Mutating an antibody against a calponin-homology domain of plastin-3

The target is a calponin-homology domain of human plastin-3, an actin-bundling protein. The site is a largely helical surface formed by the last part of the domain and a short stretch near its beginning.

Target sequence: LSPEELLLRWANFHLENSGWQKINNFSADIKDSKAYFHLLNQIAPKGQKEGEPRIDINMSGFNETDDLKRAESMLQQADKLGCRQFVTPADVVSGNPKLNLAFVANLFNKYP

Starting antibody Fv: VH: QVQLVQSGAEVKKPGASVKVSCKASGYTFTIFFMNWMRQAPGQGLEWMGWILPIISGATYADKFQGRVTFTLDTSISTAYMELSRLRSDDTAVYYCARLTQGSYDDDYWGQGTLVTVSS VL: DVVMTQSPLSLPVTLGQPASISCRSSQSLQLGLGINYLHWYLQKPGQSPQLLIYLASNRASGVPDRFSGSGSGTDFTLKISRVEAEDVGVYYCMQDVGLTDTFGQGTKLEIK

Modelled complex:
Amino acid sequence: LSPEELLLRWANFHLENSGWQKINNFSADIKDSKAYFHLLNQIAPKGQKEGEPRIDINMSGFNETDDLKRAESMLQQADKLGCRQFVTPADVVSGNPKLNLAFVANLFNKYP
Amino acid sequence: QVQLVQSGAEVKKPGASVKVSCKASGYTFTIFFMNWMRQAPGQGLEWMGWILPIISGATYADKFQGRVTFTLDTSISTAYMELSRLRSDDTAVYYCARLTQGSYDDDYWGQGTLVTVSS
Amino acid sequence: DVVMTQSPLSLPVTLGQPASISCRSSQSLQLGLGINYLHWYLQKPGQSPQLLIYLASNRASGVPDRFSGSGSGTDFTLKISRVEAEDVGVYYCMQDVGLTDTFGQGTKLEIK
């Protein structure tokens, strides 16, 4: 499997569990940051095991109408997970395929 | 300060394999794609694929799928390209490169490795 | 696969005269925010390729302003306003709009 195929299967497992729609790519389908909010919320530690931290994802930015502001809000949530790397808000909104793939790869590497 | 230093020239017979190394320095190896290209004598550049070190995941150009493998040794910041079942038309200079990524203008190429395939 | 087609493939030019190289892609190289994922490289004799223009129109560091890039979507142009002896070499366009990259065939610029 290609890196994209593996990461799409992983991301879509979480997105389906969140009740959000599946994505087919890490470019056009993530430009509005909405799938990313759901993915972050799904993978964030819930504090249910001994020694596991609880990290709450603030979903309020999901409703921001400006795409660049919504992406910035999403990346602030990724920062709580130590995963604000590879992409700027502009990289998300432009749909940069390599940088968004690397961003998701880092999420997978840290929160498999 | 960014440097990509490749292994030396090789002479191979048809049917053999070759493994070219690319040692990176001056940047964080794990967060940049490493690309491989080749250039046959007197011909243009061909992109062979990339590897993303953080997940050790590679994508290959269709032409090379099934014959090329990219690997890493992150402890020494080194990427490897192995091409199998060599033919005479695999004679080329092979390059590793950290290509521009997003809006960066940074572009760094290794010095090239000549691989000659002859009987 | 995105096919990149350059013209001309051979470009003899008189010193001090302008030169123009065309690059066409089989599909759009434009993603969000109007960004075009098309780059120009120069390979001087005996050297590794070097970046000239990135994202269609931005000069890389150290590249003289006689080089300019333009175009969008599927049609792109590199222009040299006044050719100098040091400009001799092979020019390549390259796309990275997706997860697989391709180079054009190259344009050999020579002083006649």

All structures here are computed, and each verdict rests on a predicted interface rather than a measured affinity. Numbering runs sequentially along each chain. Antibody residues are marked heavy or light, and unmarked residues belong to the target.

At the start, the heavy chain covers Phe86 and the helix around Ala102, while the light chain holds Ser94, Pro97 and Lys98. Each step mutates the best design so far, called the reference, and is compared with it.

Step 1. The mutations are heavy I31D/Q101G and light G32A/Y37R. Heavy Ile31 rests on Phe86 and heavy Gln101 on Leu99, while light Gly32 and light Tyr37 hydrogen-bond to Ser94. Predicted binding is about the same, and the reference stays. Light Ala32 keeps the backbone bond and adds packing against Ser94, but the other new residues only graze the target. A new hydrogen bond from heavy Ser103 to Thr88 may help offset the losses.

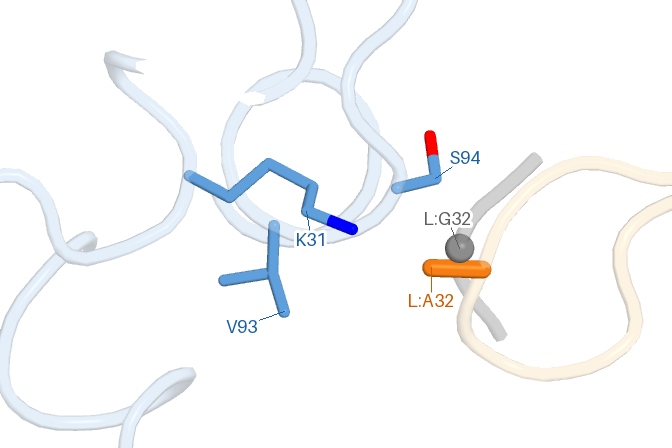
Light G32A beside Lys31, Val93 and Ser94, with the old side chain gray, the new one orange and target residues blue. Throughout, dashed lines are the polar contacts of just the one model drawn; a bond that most other predictions lack is treated as absent in the text.

Step 2. Heavy I31G/S103L and light L31D alter the Phe86 contact of heavy Ile31, the unengaged heavy Ser103, and light Leu31, which lies against Pro97. The modelled interface deteriorates. Light Asp31 hydrogen-bonds to Ser94, but light Gly32 loses its bond there, and heavy Gly31 scarcely reaches Phe86. Reduced hydrophobic cover may contribute, as may the added heavy Leu103, which finds no partner on the target.

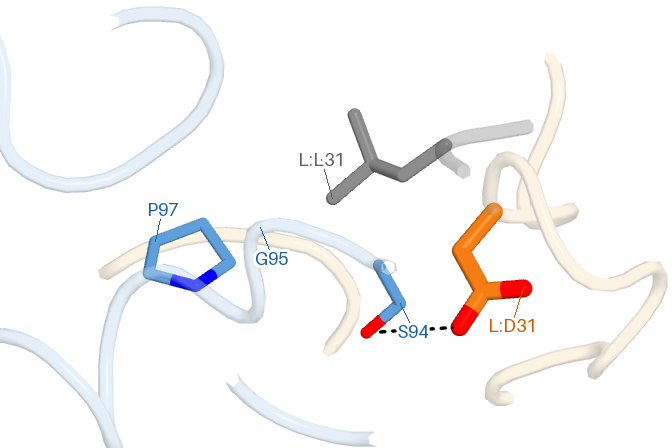
Light L31D with Ser94, Gly95 and Pro97.

Step 3. Next come heavy F33D/A58I/G102L and light D96Q. Heavy Phe33 sits against Lys98 and Ala102, whereas the other three touch the target only lightly. Predicted binding is much weaker. Heavy Asp33 abandons both partners and heavy Trp50 leaves Pro3 and Leu101, although heavy Leu102 reaches Gln85 and light Gln96 bonds to Asn96. A short carboxylate is probably a poor substitute for a ring covering nonpolar atoms on the helix.

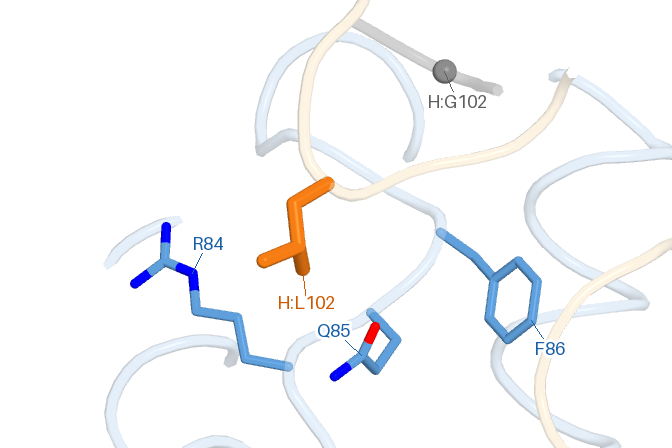
Heavy G102L near Arg84, Gln85 and Phe86, with the old binder laid onto the new pose.

Step 4. Heavy A58V/T59P/G102T changes two residues that skim Pro3 and a glycine near Asn96 and Leu99, while light L31Y replaces the leucine on Pro97. This is a poorer predicted binder. Light Tyr31 spreads over Ser94, Asn96 and Pro97, and heavy Thr102 bonds to the Phe86 backbone. However, heavy Trp50 loses Pro3 and Leu101, perhaps because valine and proline distort its loop, CDR-H2.

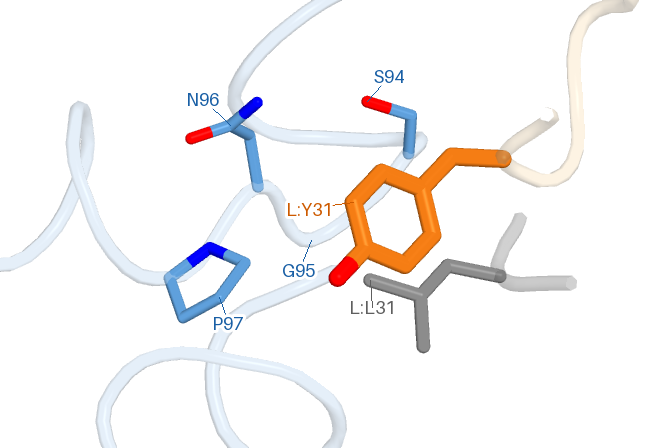
Light L31Y alongside Ser94, Gly95, Asn96 and Pro97.

Step 5. Heavy I31L/G57I accompanies light G32A/L99D. The old heavy residues lie by Phe86 and Pro3, light Gly32 bonds to Ser94, and light Leu99 nestles among Glu4, Pro97, Lys98 and Leu101. Predicted binding is probably weaker, so the reference holds. Heavy Leu31 still covers Phe86, but light Ala32 lacks the backbone bond and light Asp99 merely brushes Pro97 and Lys98. Aspartate likely offers too little nonpolar surface here, and Glu4 could repel it.

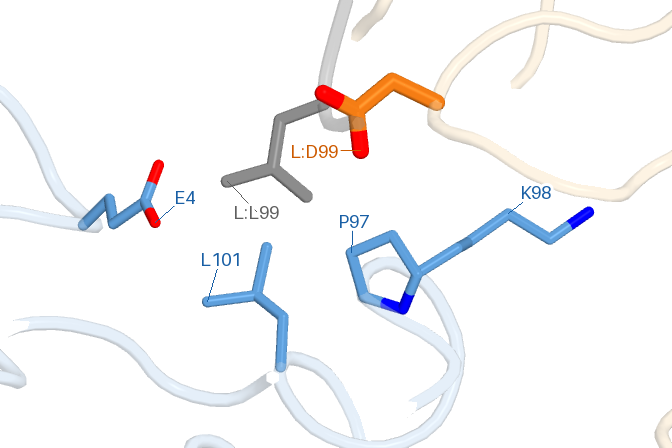
Light L99D with Glu4, Pro97, Lys98 and Leu101.

Step 6. Heavy I31Q/D107A and light L31D replace the isoleucine on Phe86, a CDR-H3 aspartate with no lasting target contact, and the leucine on Pro97. The modelled interface improves, making this the reference. Light Asp31 hydrogen-bonds to Ser94, and light Tyr37 switches its bond from Ser94 to Asn96. Because step 2 also contained light L31D, the difference presumably lies in the heavy mutations. Their contacts do not explain it: heavy Gln31 only grazes the target and heavy Ala107 stays clear.

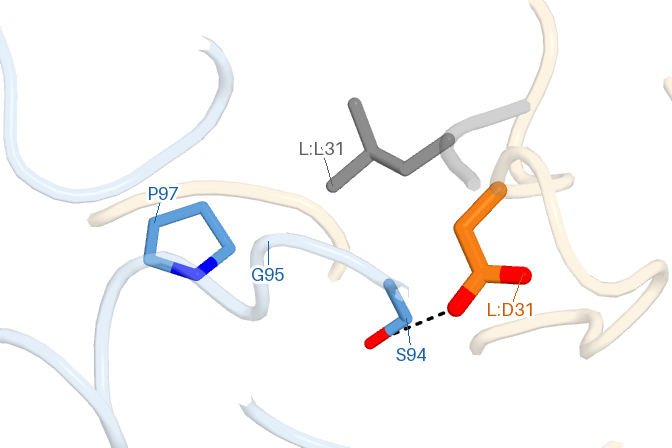
Light L31D next to Ser94, Gly95 and Pro97.

Step 7. Heavy Q31W/F33E/Q101E/G102M changes the phenylalanine on Lys98 and Ala102, the glutamine on Leu99, and two faint contacts near Phe86 and Leu99. The set is predicted to be very harmful. No reliable pose emerges, so new contacts cannot be described. As in step 3, an acid replaces heavy Phe33, making loss of that ring a plausible cause.

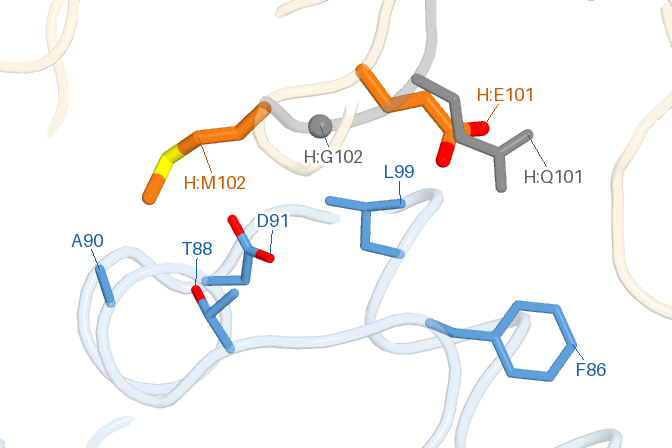
Heavy Q101E/G102M with Phe86, Thr88, Ala90, Asp91 and Leu99.

Step 8. Heavy Q101E is paired with light Q30R/Y37R. Heavy Gln101 leans on Leu99, light Gln30 has no steady partner, and light Tyr37 bonds to Asn96. Predicted binding is slightly stronger, and all three mutations enter the reference. Heavy Glu101 lies against Lys98 and makes a backbone hydrogen bond to Asn96, which light Arg37 only brushes. Light Gly32 regains its Ser94 bond. These backbone bonds, and perhaps an acid near the lysine, may account for the small gain.

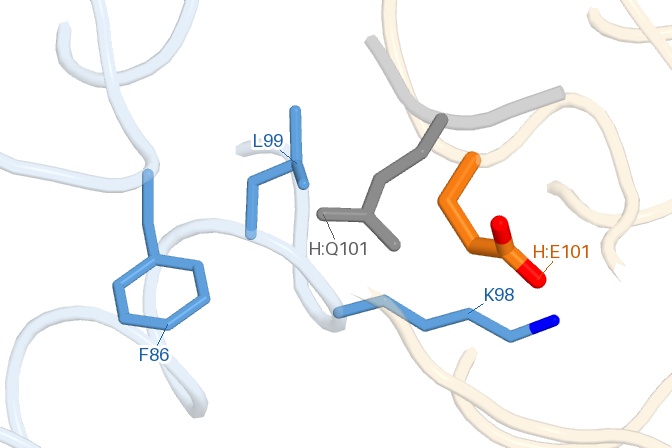
Heavy Q101E near Phe86, Lys98 and Leu99.

Step 9. Heavy N35D/E101W and light G32T replace an asparagine at the edge of Lys98 and the residues making backbone bonds to Asn96 and Ser94. The modelled interface deteriorates sharply. Heavy Trp101 stays on Lys98 without the Asn96 bond, and light Thr32 bonds to the Val93 backbone instead of Ser94. Light Leu33 loses Val93 and light Leu99 loses Glu4, suggesting that the loops seat less well.

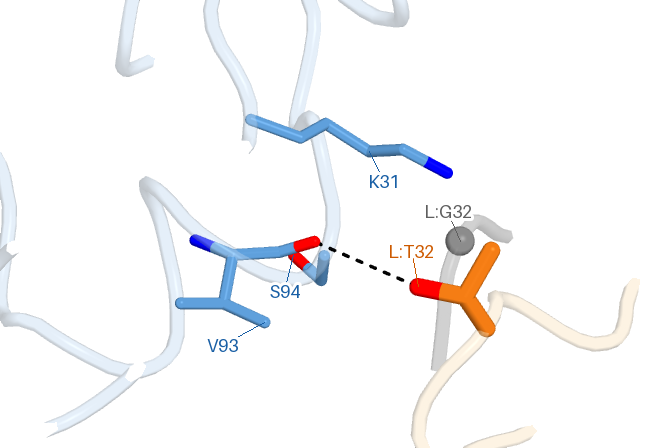
Light G32T with Lys31, Val93 and Ser94.

Step 10. Heavy G102F joins light G32A/L33E/L99I. Heavy Gly102 skims Asn96 and Leu99, light Gly32 bonds to Ser94, light Leu33 covers Ala90, Val93 and Ser94, and light Leu99 meets Glu4, Pro97 and Lys98. The result is a far poorer predicted binder. Light Ile99 keeps its partners and heavy Phe102 gains packing, but light Glu33 retains only Ala90, and the backbone bonds to Ser94 and Asn96 vanish. Charge on a nonpolar patch and bulk in place of glycine could both be costly.

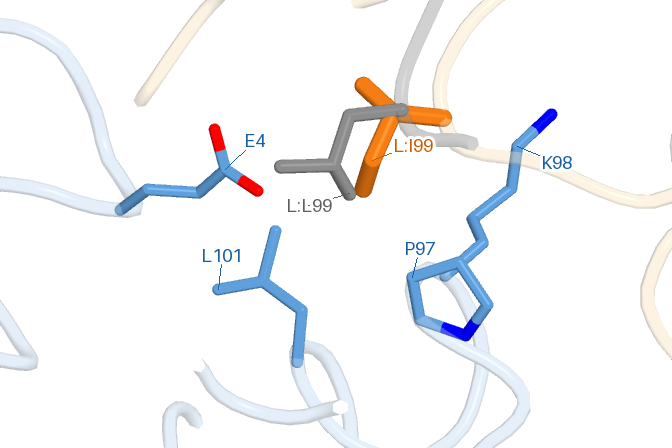
Light L99I among Glu4, Pro97, Lys98 and Leu101.

Step 11. Heavy Q31G/Y104K comes with the reversions light D31L/R37Y. Heavy Tyr104 has no steady contact, and the others lightly touch Phe86, Ser94 and Asn96, respectively. The combination is predicted to be harmless, though it is not carried forward. Light Tyr37 again bonds to Ser94 and rests on Asn96, while heavy Glu101 loses its Asn96 bond. The two arrangements appear roughly equivalent.

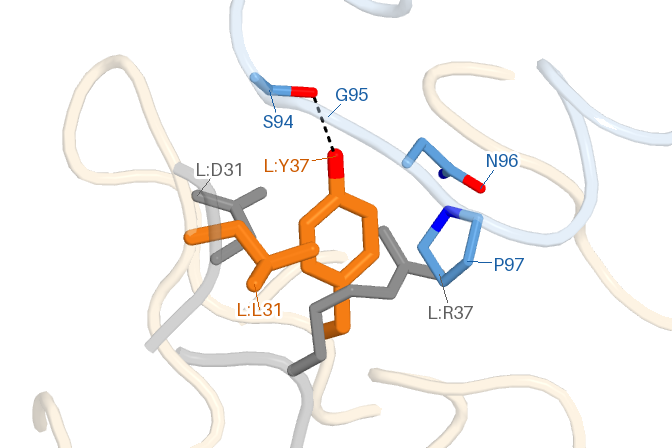
Light D31L/R37Y with Ser94, Gly95, Asn96 and Pro97.

Step 12. Heavy F32V/N35I and light V97L alter residues with only marginal contacts, to Phe86, Lys98 and Pro97 in turn. They are predicted to diminish binding greatly. None of the replacements gains a partner, while heavy Phe33 shifts from Ala102 to Leu101 and heavy Ile54 loses Asn109. The residues flanking heavy Phe33 may matter because they hold its ring in position.

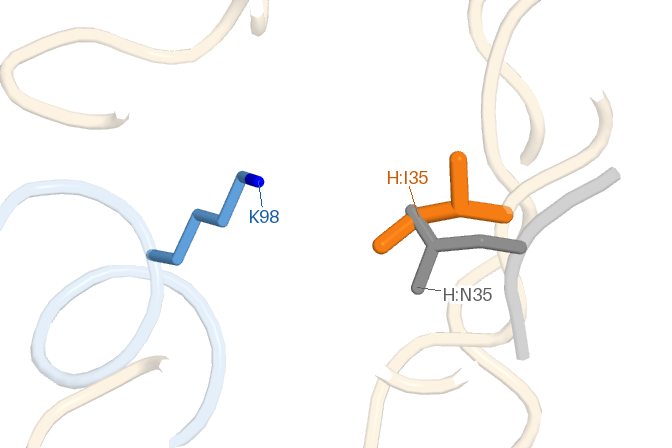
Heavy N35I and Lys98.

Step 13. Heavy A58W and light D31Q/G32E change faint contacts with Pro3 and Ser94, along with the glycine bonded to the Ser94 backbone. Predicted binding is weaker. Salt bridges form from light Glu32 to Lys31 and from heavy Glu101 to Lys98, but the backbone bonds to Ser94 and Asn96 disappear. Surface charge pairs compete with water and may not repay that loss.

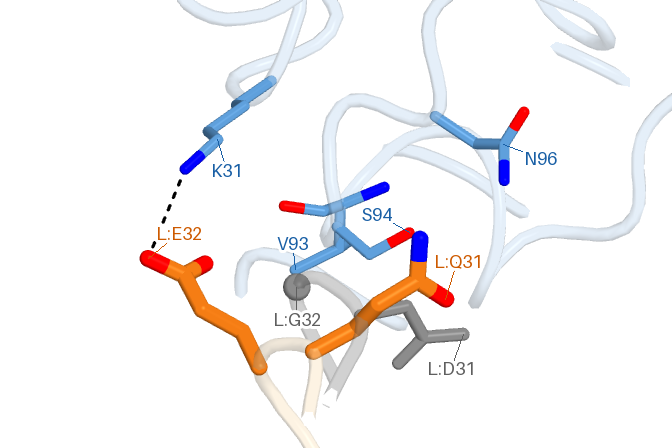
Light D31Q/G32E near Lys31, Val93, Ser94 and Asn96, with the old binder laid onto the new pose.

Step 14. Heavy G57Y/A58Y and light G98L/D101Q enlarge three small residues bordering Pro3 or Pro97 and neutralize the aspartate paired with Lys98. Predicted binding falls steeply. The pose shifts: heavy Tyr57 takes over Leu101 from heavy Trp50, light Gln101 hardly reaches Lys98, and the backbone bonds to Ser94 and Asn96 break. Crowding and the missing salt bridge are both plausible causes.

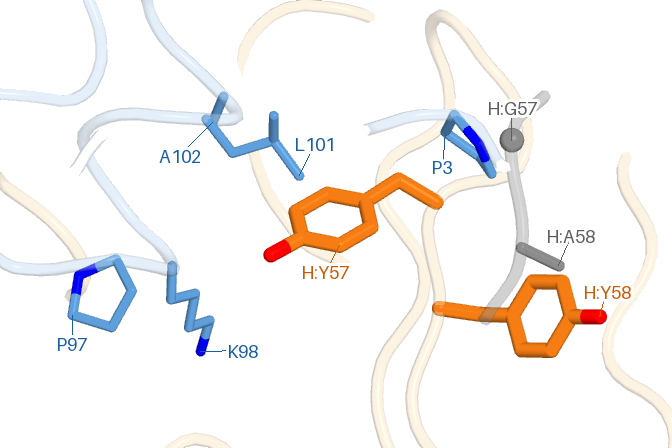
Heavy G57Y/A58Y with Pro3, Pro97, Lys98, Leu101 and Ala102.

Step 15. The mutations are heavy M34L/D106P and light V97A/T100L. Light Val97 grazes Pro97, and the rest have no steady contact. This is a better predicted binder and becomes the reference. Light Ala97 still grazes Pro97 and the others remain unengaged, so direct contacts do not explain the gain. Proline might stiffen CDR-H3, or the other mutations might refine packing within the antibody.

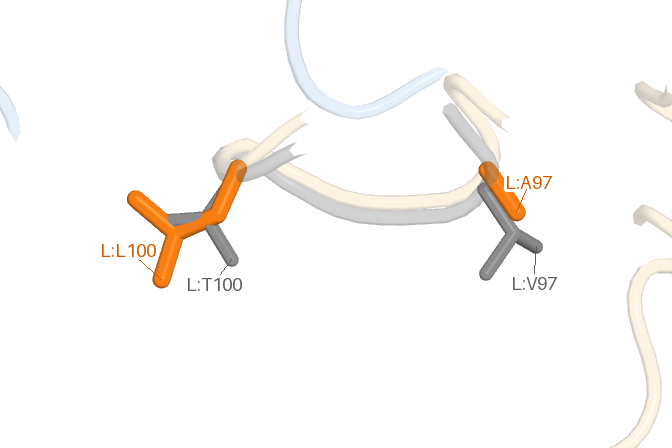
Light V97A/T100L, with no target residue close enough to be drawn.

Step 16. Heavy Q31I/T100L/E101Q restores two starting residues and replaces an unengaged threonine. In the reference, heavy Gln31 now hydrogen-bonds to Gln85, and heavy Glu101 bonds to Asn96. The set is predicted to be harmful. Heavy Ile31 trades the hydrogen bond for packing on Gln85 and Phe86, heavy Gln101 keeps the Asn96 bond, and heavy Ile54 loses Phe86 and Asn106. The missing polar contact and looser CDR-H2 fit may be responsible.

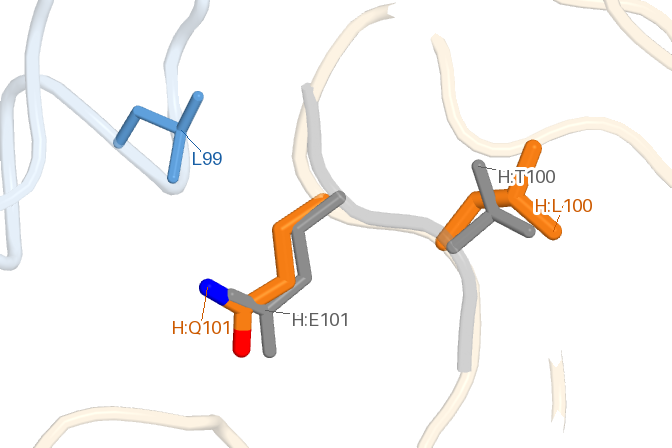
Heavy T100L/E101Q beside Leu99.

Step 17. Heavy Q31N/E101I and light R37N replace the residues bonded to Gln85 and Asn96, plus the arginine skimming Asn96. Predicted binding is essentially unchanged, and the reference is retained. Both bonds go, as does that of light Gly32 to Ser94, but heavy Ile101 settles against Lys98 and Leu99. Nonpolar packing seems able to compensate here.

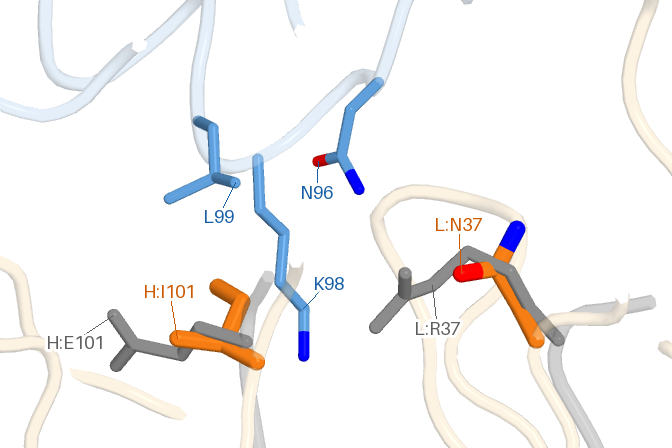
Heavy E101I and light R37N with Asn96, Lys98 and Leu99.

Step 18. Heavy Q31N/Y104S and light R37Y shorten the glutamine bonded to Gln85, remove an unengaged tyrosine, and replace the arginine near Asn96. The modelled interface deteriorates. Heavy Glu101 gains a salt bridge to Lys98, but the Gln85 bond is lost and light Asp31 and light Gly32 loosen from Ser94. Similar losses were tolerated in step 17, so heavy Tyr104 may have a supporting role that serine fills less well than the lysine of step 11.

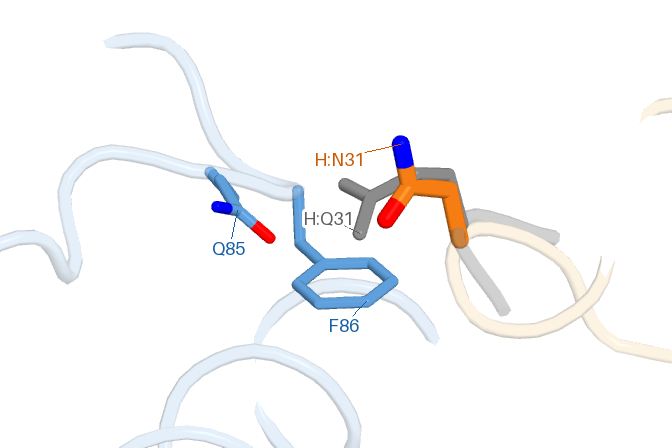
Heavy Q31N near Gln85 and Phe86.

Step 19. Heavy N35D/I55Y/G57F replaces the isoleucine on Ala105 and two residues that brush Lys98 and Pro3. Predicted binding is much weaker. The new contacts look attractive: heavy Asp35 pairs with Lys98, heavy Tyr55 hydrogen-bonds to Asn106, and heavy Phe57 covers Pro3, Leu7 and Ala105. Yet heavy Ile54 loses Ala105 and Asn106, and heavy Trp50 loses Pro3. The added rings may displace neighbours that already fitted, and heavy N35D, also present in step 9, may carry its own cost.

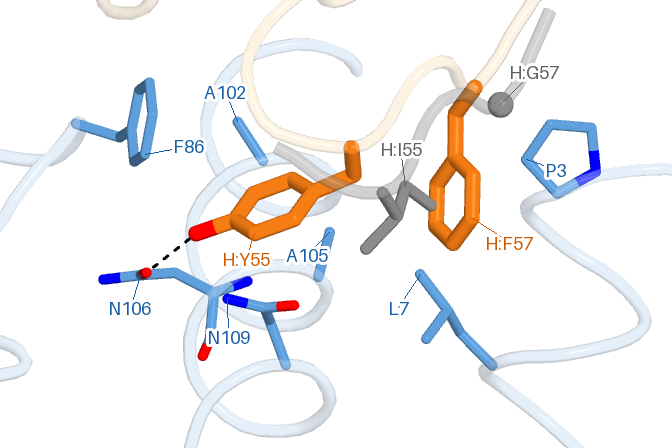
Heavy I55Y/G57F with Pro3, Leu7, Phe86, Ala102, Ala105, Asn106 and Asn109.

The best design is the reference from step 15, a far better predicted binder than the start, with a confidently modelled interface. It carries heavy I31Q/M34L/Q101E/D106P/D107A and light Q30R/L31D/Y37R/V97A/T100L, gathered in steps 6, 8 and 15.

Final antibody Fv: VH: QVQLVQSGAEVKKPGASVKVSCKASGYTFTQFFLNWMRQAPGQGLEWMGWILPIISGATYADKFQGRVTFTLDTSISTAYMELSRLRSDDTAVYYCARLTEGSYDPAYWGQGTLVTVSS VL: DVVMTQSPLSLPVTLGQPASISCRSSQSLRDGLGINRLHWYLQKPGQSPQLLIYLASNRASGVPDRFSGSGSGTDFTLKISRVEAEDVGVYYCMQDAGLLDTFGQGTKLEIK

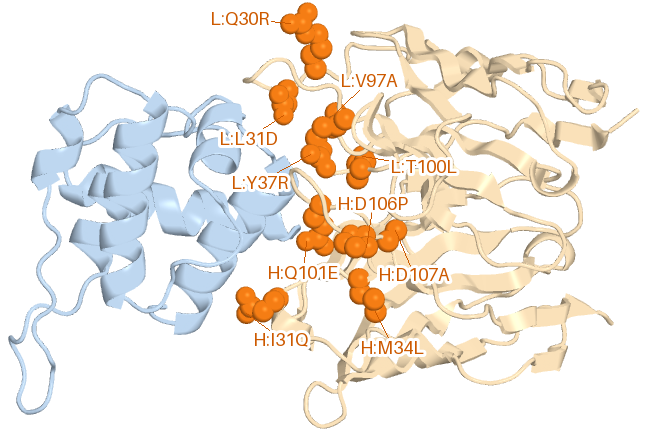
The final complex, with the target pale blue, the binder pale orange and side chains that differ from the start as orange spheres.

Against this target, the predictions favor hydrophobic cover along the helix from Lys98 to Asn109, supplied by aromatic heavy Phe33 and heavy Trp50 and by aliphatic residues at heavy 52, 54 and 55. They also favor nonpolar side chains at light 33, over Ala90 and Val93, and at light 99, over Pro97. The preferred polar contacts are an acid at light 101 for Lys98, a backbone bond from light Gly32 to Ser94 with light Asp31 packed alongside, and heavy Gln31 reaching Gln85. Heavy 101 is more permissive: glutamate with a backbone bond to Asn96 and isoleucine against Lys98 and Leu99 appear in comparable designs.

Since mutations came in groups, individual preferences remain inferences. The predictions disfavor sets that put acids at heavy 33, light 33 or light 99, replace heavy Asn35, or enlarge heavy Gly57, heavy Ala58 or heavy Gly102, even when new contacts appear. They favor preserving the central packing while adjusting the rim and the loop residues behind it.